Q: What is the target?

A: It is a P-II family nitrogen regulator from Acidobacteriota. The site combines helices and neighboring loops, mixing acidic and hydrophobic side chains.

Q: Here is the target sequence: MKEIKAIVQPFMVEAILHRLEDLEIPGLTLSEVRGWGRSRAEGARESVQEAGHAFALKTKIEVVVPDAMVEPIVDAISSAARTGRPGDGKIFVSGVERALRIRTGEEDEDGL

And here is the starting nanobody: EVQLVESGGGLVQAGGSLRLSCVASGIIIGDGLMAWYRQPPGNERDWVATISGGNTRYADSVKGRFTVSRDNAKNTLYLQMNSLEPEDTATYYCWDLKAEIWGQGTLVTVSS

Co-folded model of the target and the binder:
């Protein structure tokens, strides 16, 4: 099983979630984050000042899924979030060694 | 016991067509999420297509040439492959989200 972490522009989140509706995702989390990278000033539609530096506001989407769900989800997120301009965001895929559903004790893919 | 069994692979000339079948037993596939993957010789397994309910998605390399469908009366998933190219040579696998299982695969060889 893998974790998919997407850092995307906040205004794209509605379109992304709409594209994910058909993929039977077990659940995802959203958080508001601040990005400081090489495209932060050029592509950012929203920014904040902190410690004398401009940060781009981004949304982080995190989901853990079976390996066979990774590519359909990456395709759905990337196609929905793409404008072709700097600041479209990034998707990271990483391995998950364990998962545990707190309520039931179900583990790994059974716990998702 | 839950199983997926692929069939319909074989040798075909470039430009030709094949239809792959994936017959499920021990589960009813219904409107659940299923996928086709392929593994080219000596390479990693690549996503090809996903079906969920009435919605289909395809990898860019096969869009417009491949069509995924299913026949619930036969409990069978299909992959119609048209305009085959030598790069489509691979072992093709079906996958079911509900059971989290793979088939054993069917070999497709496309000659130039």
């Amino acid at each position: 099983m893998k974790e998919i972490k997407a850092i995307v522009q906040p205004f794209m989140v509605e379109a992304i979630l709409h594209r994910l509706e058909d993929l039977e995702i077990p659940g995802l989390t959203l958080s508001e984050v601040r990005g400081w990278g090489r495209s932060r000033a050029e592509g950012a539609r929203e920014s904040v000042q902190e410690a004398g530096h401009a940060f781009a506001l981004k949304t982080k989407i995190e989901v853990v899924v079976p390996d066979a769900m990774v590519e359909p989800i990456v395709d759905a997120i990337s196609s929905a979030a793409r404008t072709g301009r700097p600041g479209d965001g990034k998707i990271f895929v990483s391995g998950v060694e364990r998962a545990l559903r707190i309520r039931t004790g179900e583990e790994d893919e059974d716990g998702l | 016991e839950v199983q997926l069994v692929e069939s319909g692979g074989g040798l075909v000339q470039a430009g030709g067509s094949l239809r792959l079948s994936c017959v499920a037993s021990g589960i009813i596939i219904g409107d659940g999420l299923m996928a086709w993957y392929r593994q080219p010789p000596g390479n990693e397994r690549d996503w090809v297509a996903t079906i969920s309910g009435g919605n289909t998605r395809y990898a860019d390399s096969v869009k417009g040439r491949f069509t995924v469908s299913r026949d619930n009366a036969k409990n069978t998933l299909y992959l119609q492959m048209n305009s085959l190219e030598p790069e489509d040579t691979a072992t093709y696998y079906c996958w079911d989200l509900k059971a989290e299982i793979w088939g054993q695969g069917t070999l497709v060889t496309v000659s130039s």

How should I read the results?

A: All structures and binding outcomes here are predicted, not measured. Numbering runs sequentially along each chain, without an antibody scheme, and swaps are always in the nanobody.

Q: What does T50M do in CDR2?

A: T50 only grazes target P72. Predicted affinity is about unchanged, so the starting design remains the current lead. Methionine reaches target L23, M69 and P72, apparently without net benefit.

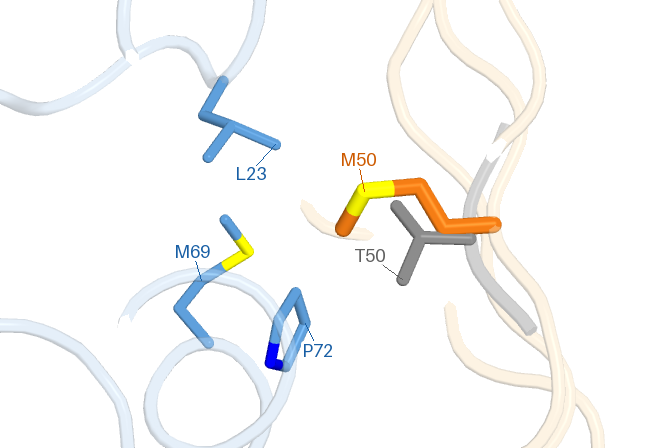
T50M beside target L23, M69 and P72, with the old side chain gray, the new one orange and target residues blue. Dashes in these pictures mark polar contacts in a single prediction; some don't hold up in repeat predictions, and the text doesn't count them.

Q: And L33H+N55Y?

A: L33, in CDR1, rests on target L23 and M69, while N55 hydrogen-bonds to target D22. The mutant is predicted to bind far worse. No reliable pose emerges, so the cause is unclear.

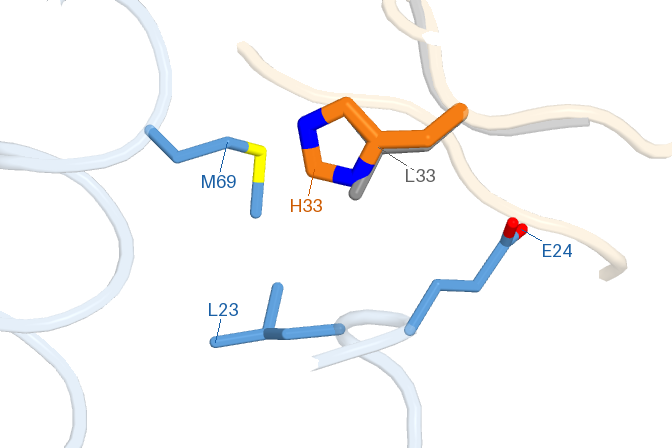
L33H overlaid on the earlier pose, near target L23, E24 and M69.

Q: What about N55S+E100D?

A: N55 bonds to target D22, and E100, in CDR3, lies against the similarly charged target E109. Predicted affinity falls sharply. Both side chains shorten, but there is no dependable pose to explain the drop.

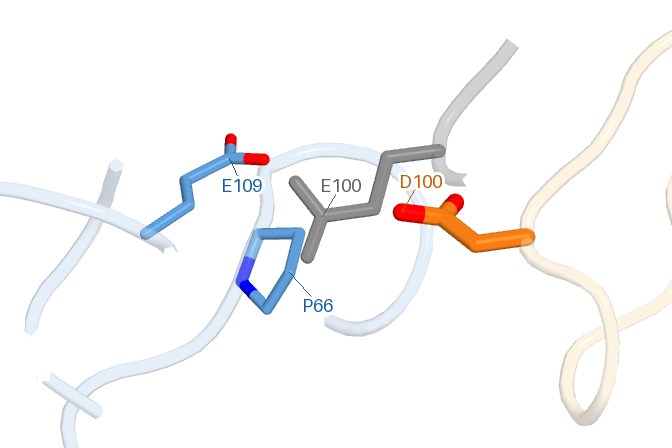
E100D with target P66 and E109.

Q: How does R57W+L97R fare?

A: R57 forms a salt bridge with target D75 but sits near the positive R19. L97 touches target E24 and M69. The pair is predicted to strengthen binding and becomes the current lead. W57 lies against target D22 and L23, while R97 keeps leucine's contacts and adds a salt bridge to E24 and a hydrogen bond to its backbone. Better charge matching at either position may explain the gain.

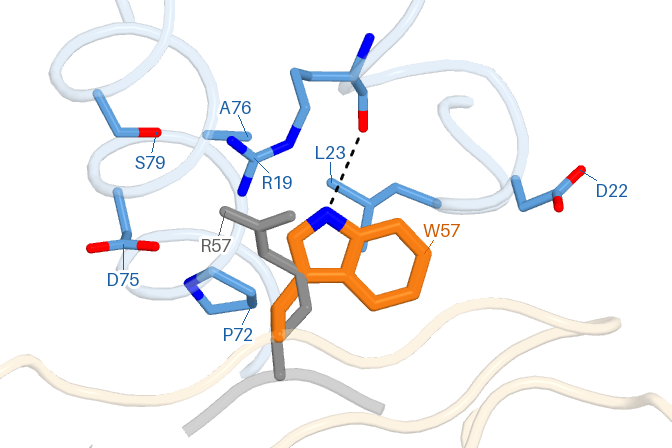
R57W with target R19, D22, L23 and D75.

Q: What happens with G30S+W57D?

A: G30 has no steady partner, and W57 covers target D22 and L23. This mutant is predicted to bind much more weakly. Its pose is uncertain, though aspartate might repel target D22.

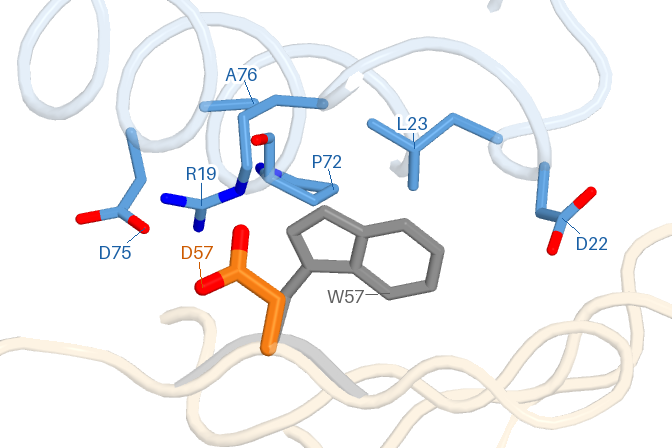
W57D overlaid on the earlier pose, near target R19, D22 and L23.

Q: And L33M alone?

A: L33 contacts target L23, E24 and M69, with a backbone hydrogen bond to E24. Predicted binding holds roughly level, and leucine stays. Methionine reproduces those contacts, suggesting that a similar hydrophobic chain can do the same job.

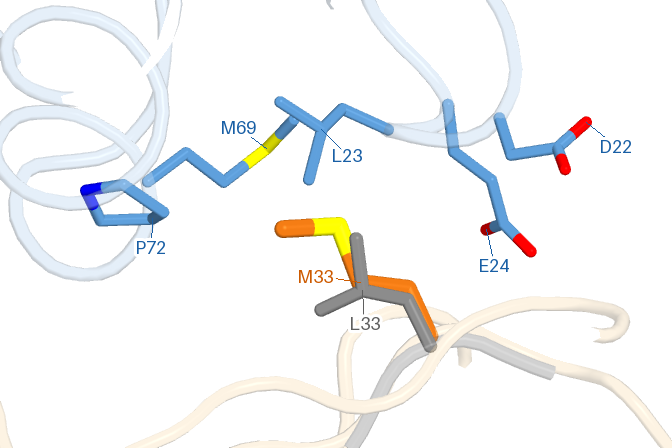
L33M with target L23, E24 and M69.

Q: What does T50W do?

A: T50 brushes target L23 and P72. The swap is predicted to weaken binding greatly. No trustworthy pose results, perhaps because the rigid indole cannot fit where flexible methionine can.

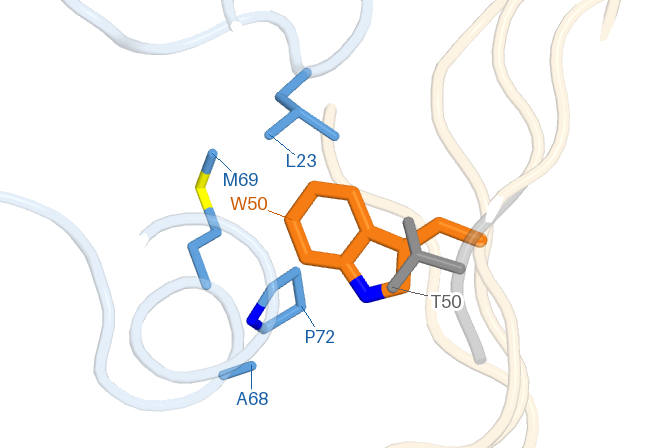
T50W with target L23, M69 and P72.

Q: And T50F+W57Y?

A: T50 skims target L23 and P72, and W57 rests on target D22 and L23. Predicted affinity falls steeply. F50 presses against L23 and P72, while Y57 touches target R19 and hydrogen-bonds to D22. These reasonable-looking contacts do not explain the loss.

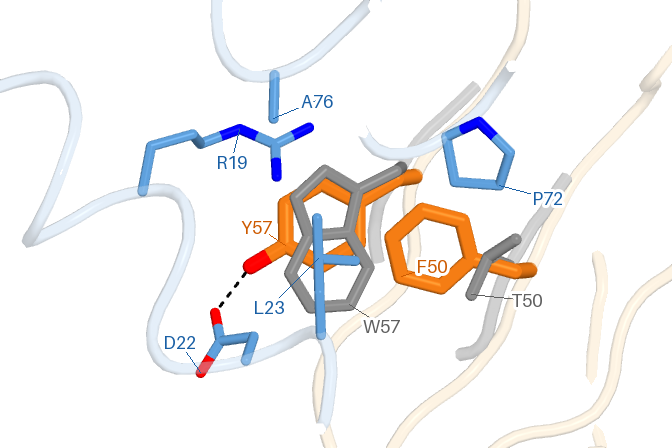
T50F+W57Y with target R19, D22, L23 and P72.

Q: What about A35I in CDR1?

A: A35 makes no lasting contact with the target. The mutant is predicted to bind more tightly and becomes the current lead. Isoleucine lightly touches target A68, M69 and P72, and nanobody W95 regains a contact with target P66. The larger hydrophobic side chain probably fills spare space over this nonpolar patch.

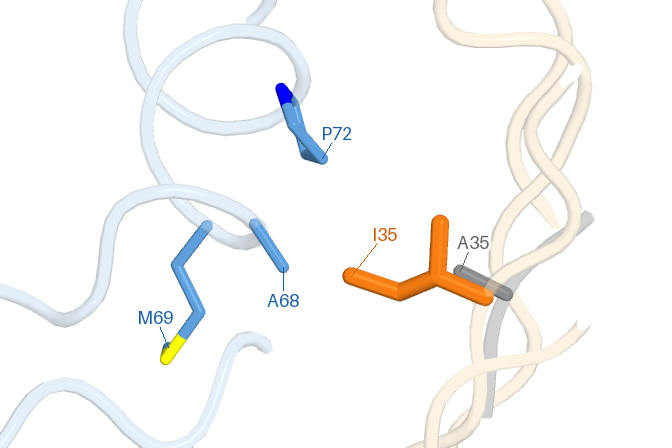
A35I with target A68, M69 and P72.

Q: How does W57Y+E100Q do?

A: W57 sits on target D22 and L23, and E100 is still near the negative target E109. Predicted affinity rises, making this the current lead. Y57 meets target R19 and hydrogen-bonds to D22. Q100 bonds to the backbone of target E109, and nanobody R97 to that of target L112. Removing charge repulsion plausibly helps, but neither swap is isolated, and W57Y also appears in the unfavorable pair with T50F.

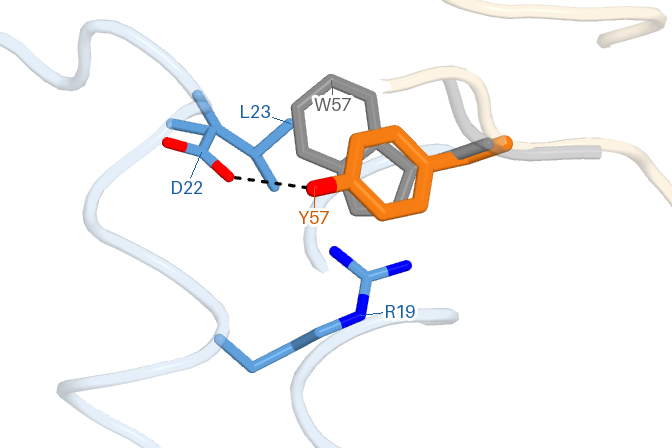
W57Y with target R19, D22 and L23.

Q: What follows from S52Q+R97Y?

A: S52 hydrogen-bonds to the target backbone at D22, and R97 does so at E24 and L112. The pair is predicted to bind far worse. Both new residues bond to target E24, but the bonds to D22 and L112 disappear, as do those made by nanobody L33 and Q100. Disruption of this polar network is the likely cost.

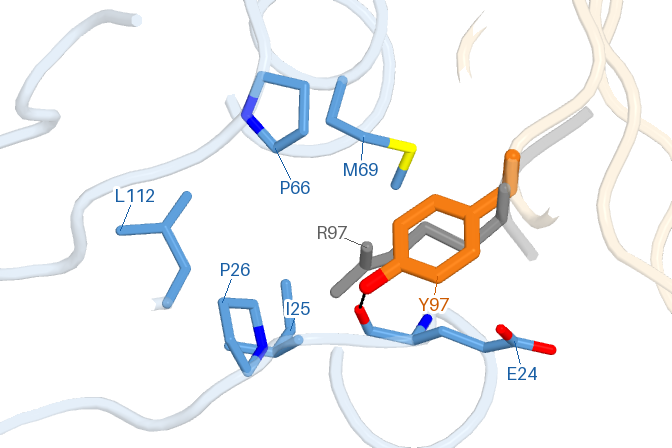
R97Y with target E24, M69 and L112.

Q: And I35A+Y57H?

A: I35 grazes target A68, M69 and P72, while Y57 engages target R19 and D22. These swaps are predicted to weaken binding substantially. H57 keeps a bond to D22 but loses R19, and A35 no longer reaches its patch. Bonds to target E109 and L112 also vanish, so several small losses may add up.

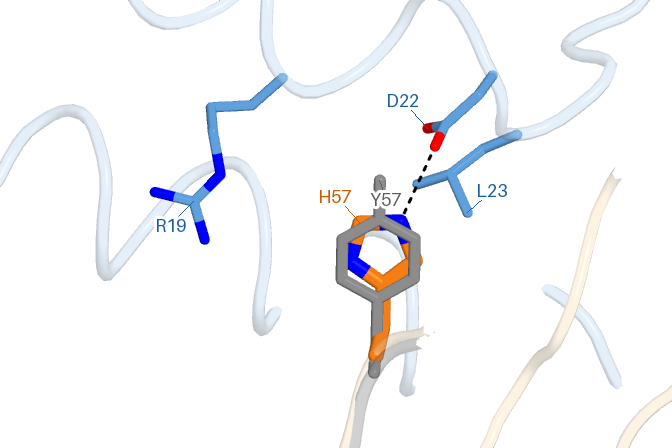
Y57H with target R19, D22 and L23.

Q: What about L33I+R97Y?

A: L33 lies against target L23 and E24, and R97 contacts target E24, M69 and L112. Predicted affinity falls a long way. I33 touches L23 and M69, Y97 misses L112, and the nanobody shifts, pulling its framework Y37 off target A68. That displacement may be responsible.

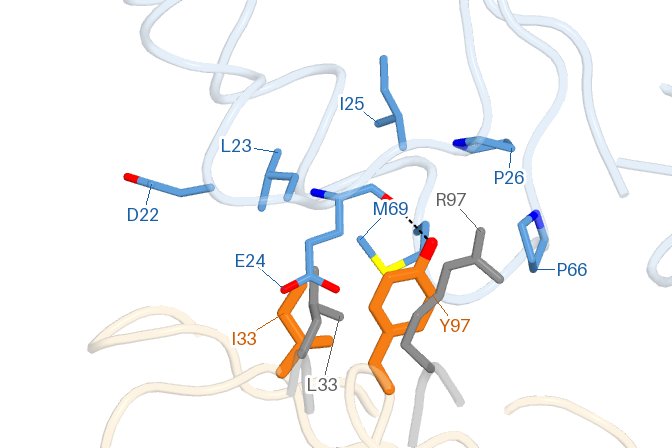
L33I+R97Y with target L23, E24 and M69.

Q: How about I35T+T50P?

A: Both old residues lightly touch the hydrophobic surface around target P72. The mutant is predicted to bind far more weakly. It has no convincing pose, but threonine's polarity or proline's backbone constraint could be at fault.

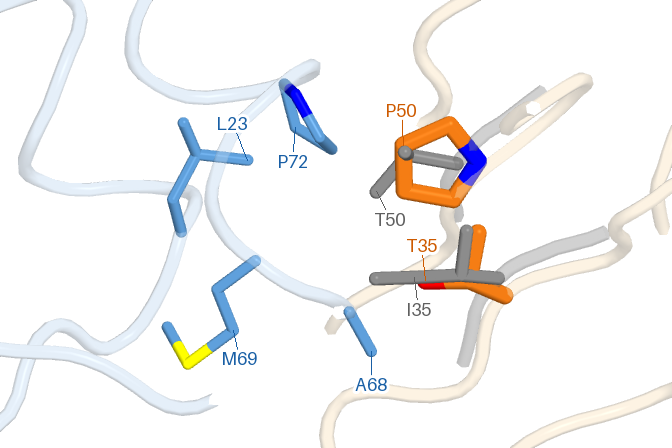
I35T+T50P with target L23, A68, M69 and P72.

Q: What does L33G do?

A: L33 nestles against target L23 and E24. Predicted affinity falls sharply. Glycine keeps the backbone bond to E24 but loses the packing, and bonds to target E109 and L112 go too. Leucine's side chain probably steadies the wider interface.

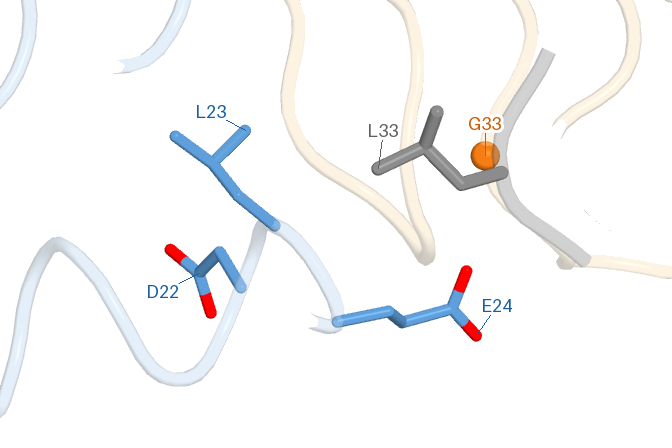
L33G with target D22, L23 and E24.

Q: And L33Y+T50H?

A: L33 contacts target L23 and E24, while T50 just reaches target L23 and P72. This mutant is predicted to bind much worse. Both rings make contact, with Y33 adding target M69, yet nanobody R97 and Q100 lose their bonds to target L112 and E109. The extra bulk may unsettle CDR3.

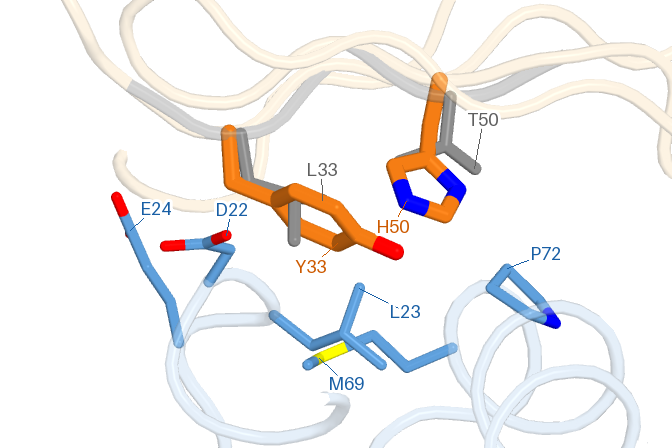
L33Y+T50H with target L23, E24, M69 and P72.

Q: Which design comes out best?

A: Relative to the start, it carries A35I+R57Y+L97R+E100Q and is predicted to bind far more tightly, with a confidently modelled interface.

Its sequence is: EVQLVESGGGLVQAGGSLRLSCVASGIIIGDGLMIWYRQPPGNERDWVATISGGNTYYADSVKGRFTVSRDNAKNTLYLQMNSLEPEDTATYYCWDRKAQIWGQGTLVTVSS

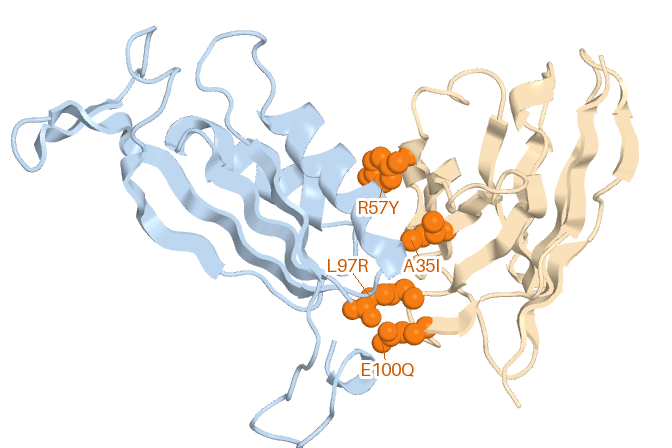
The final complex, with the target pale blue, the nanobody pale orange and changed side chains as orange spheres.

Q: What does this target want from a binder?

A: The predictions favor an aromatic platform, nanobody Y37, W47, W95 and W102, over the target stretch from P66 to D75. Beside it, they favor isoleucine at nanobody position 35 and leucine or methionine at 33.

The acidic residues are best met by hydrogen-bond donors: nanobody S52, N55 and Y57 at target D22, positive R97 at target E24, and neutral Q100 at the backbone of target E109. These preferences rest on contacts and paired swaps, so individual contributions are uncertain.

The predictions disfavor glycine at 33 and tryptophan at 50, where threonine suffices. Paired swaps also caution against other rings at either position, aspartate at 57 and tyrosine at 97. More contact alone does not ensure better predicted binding.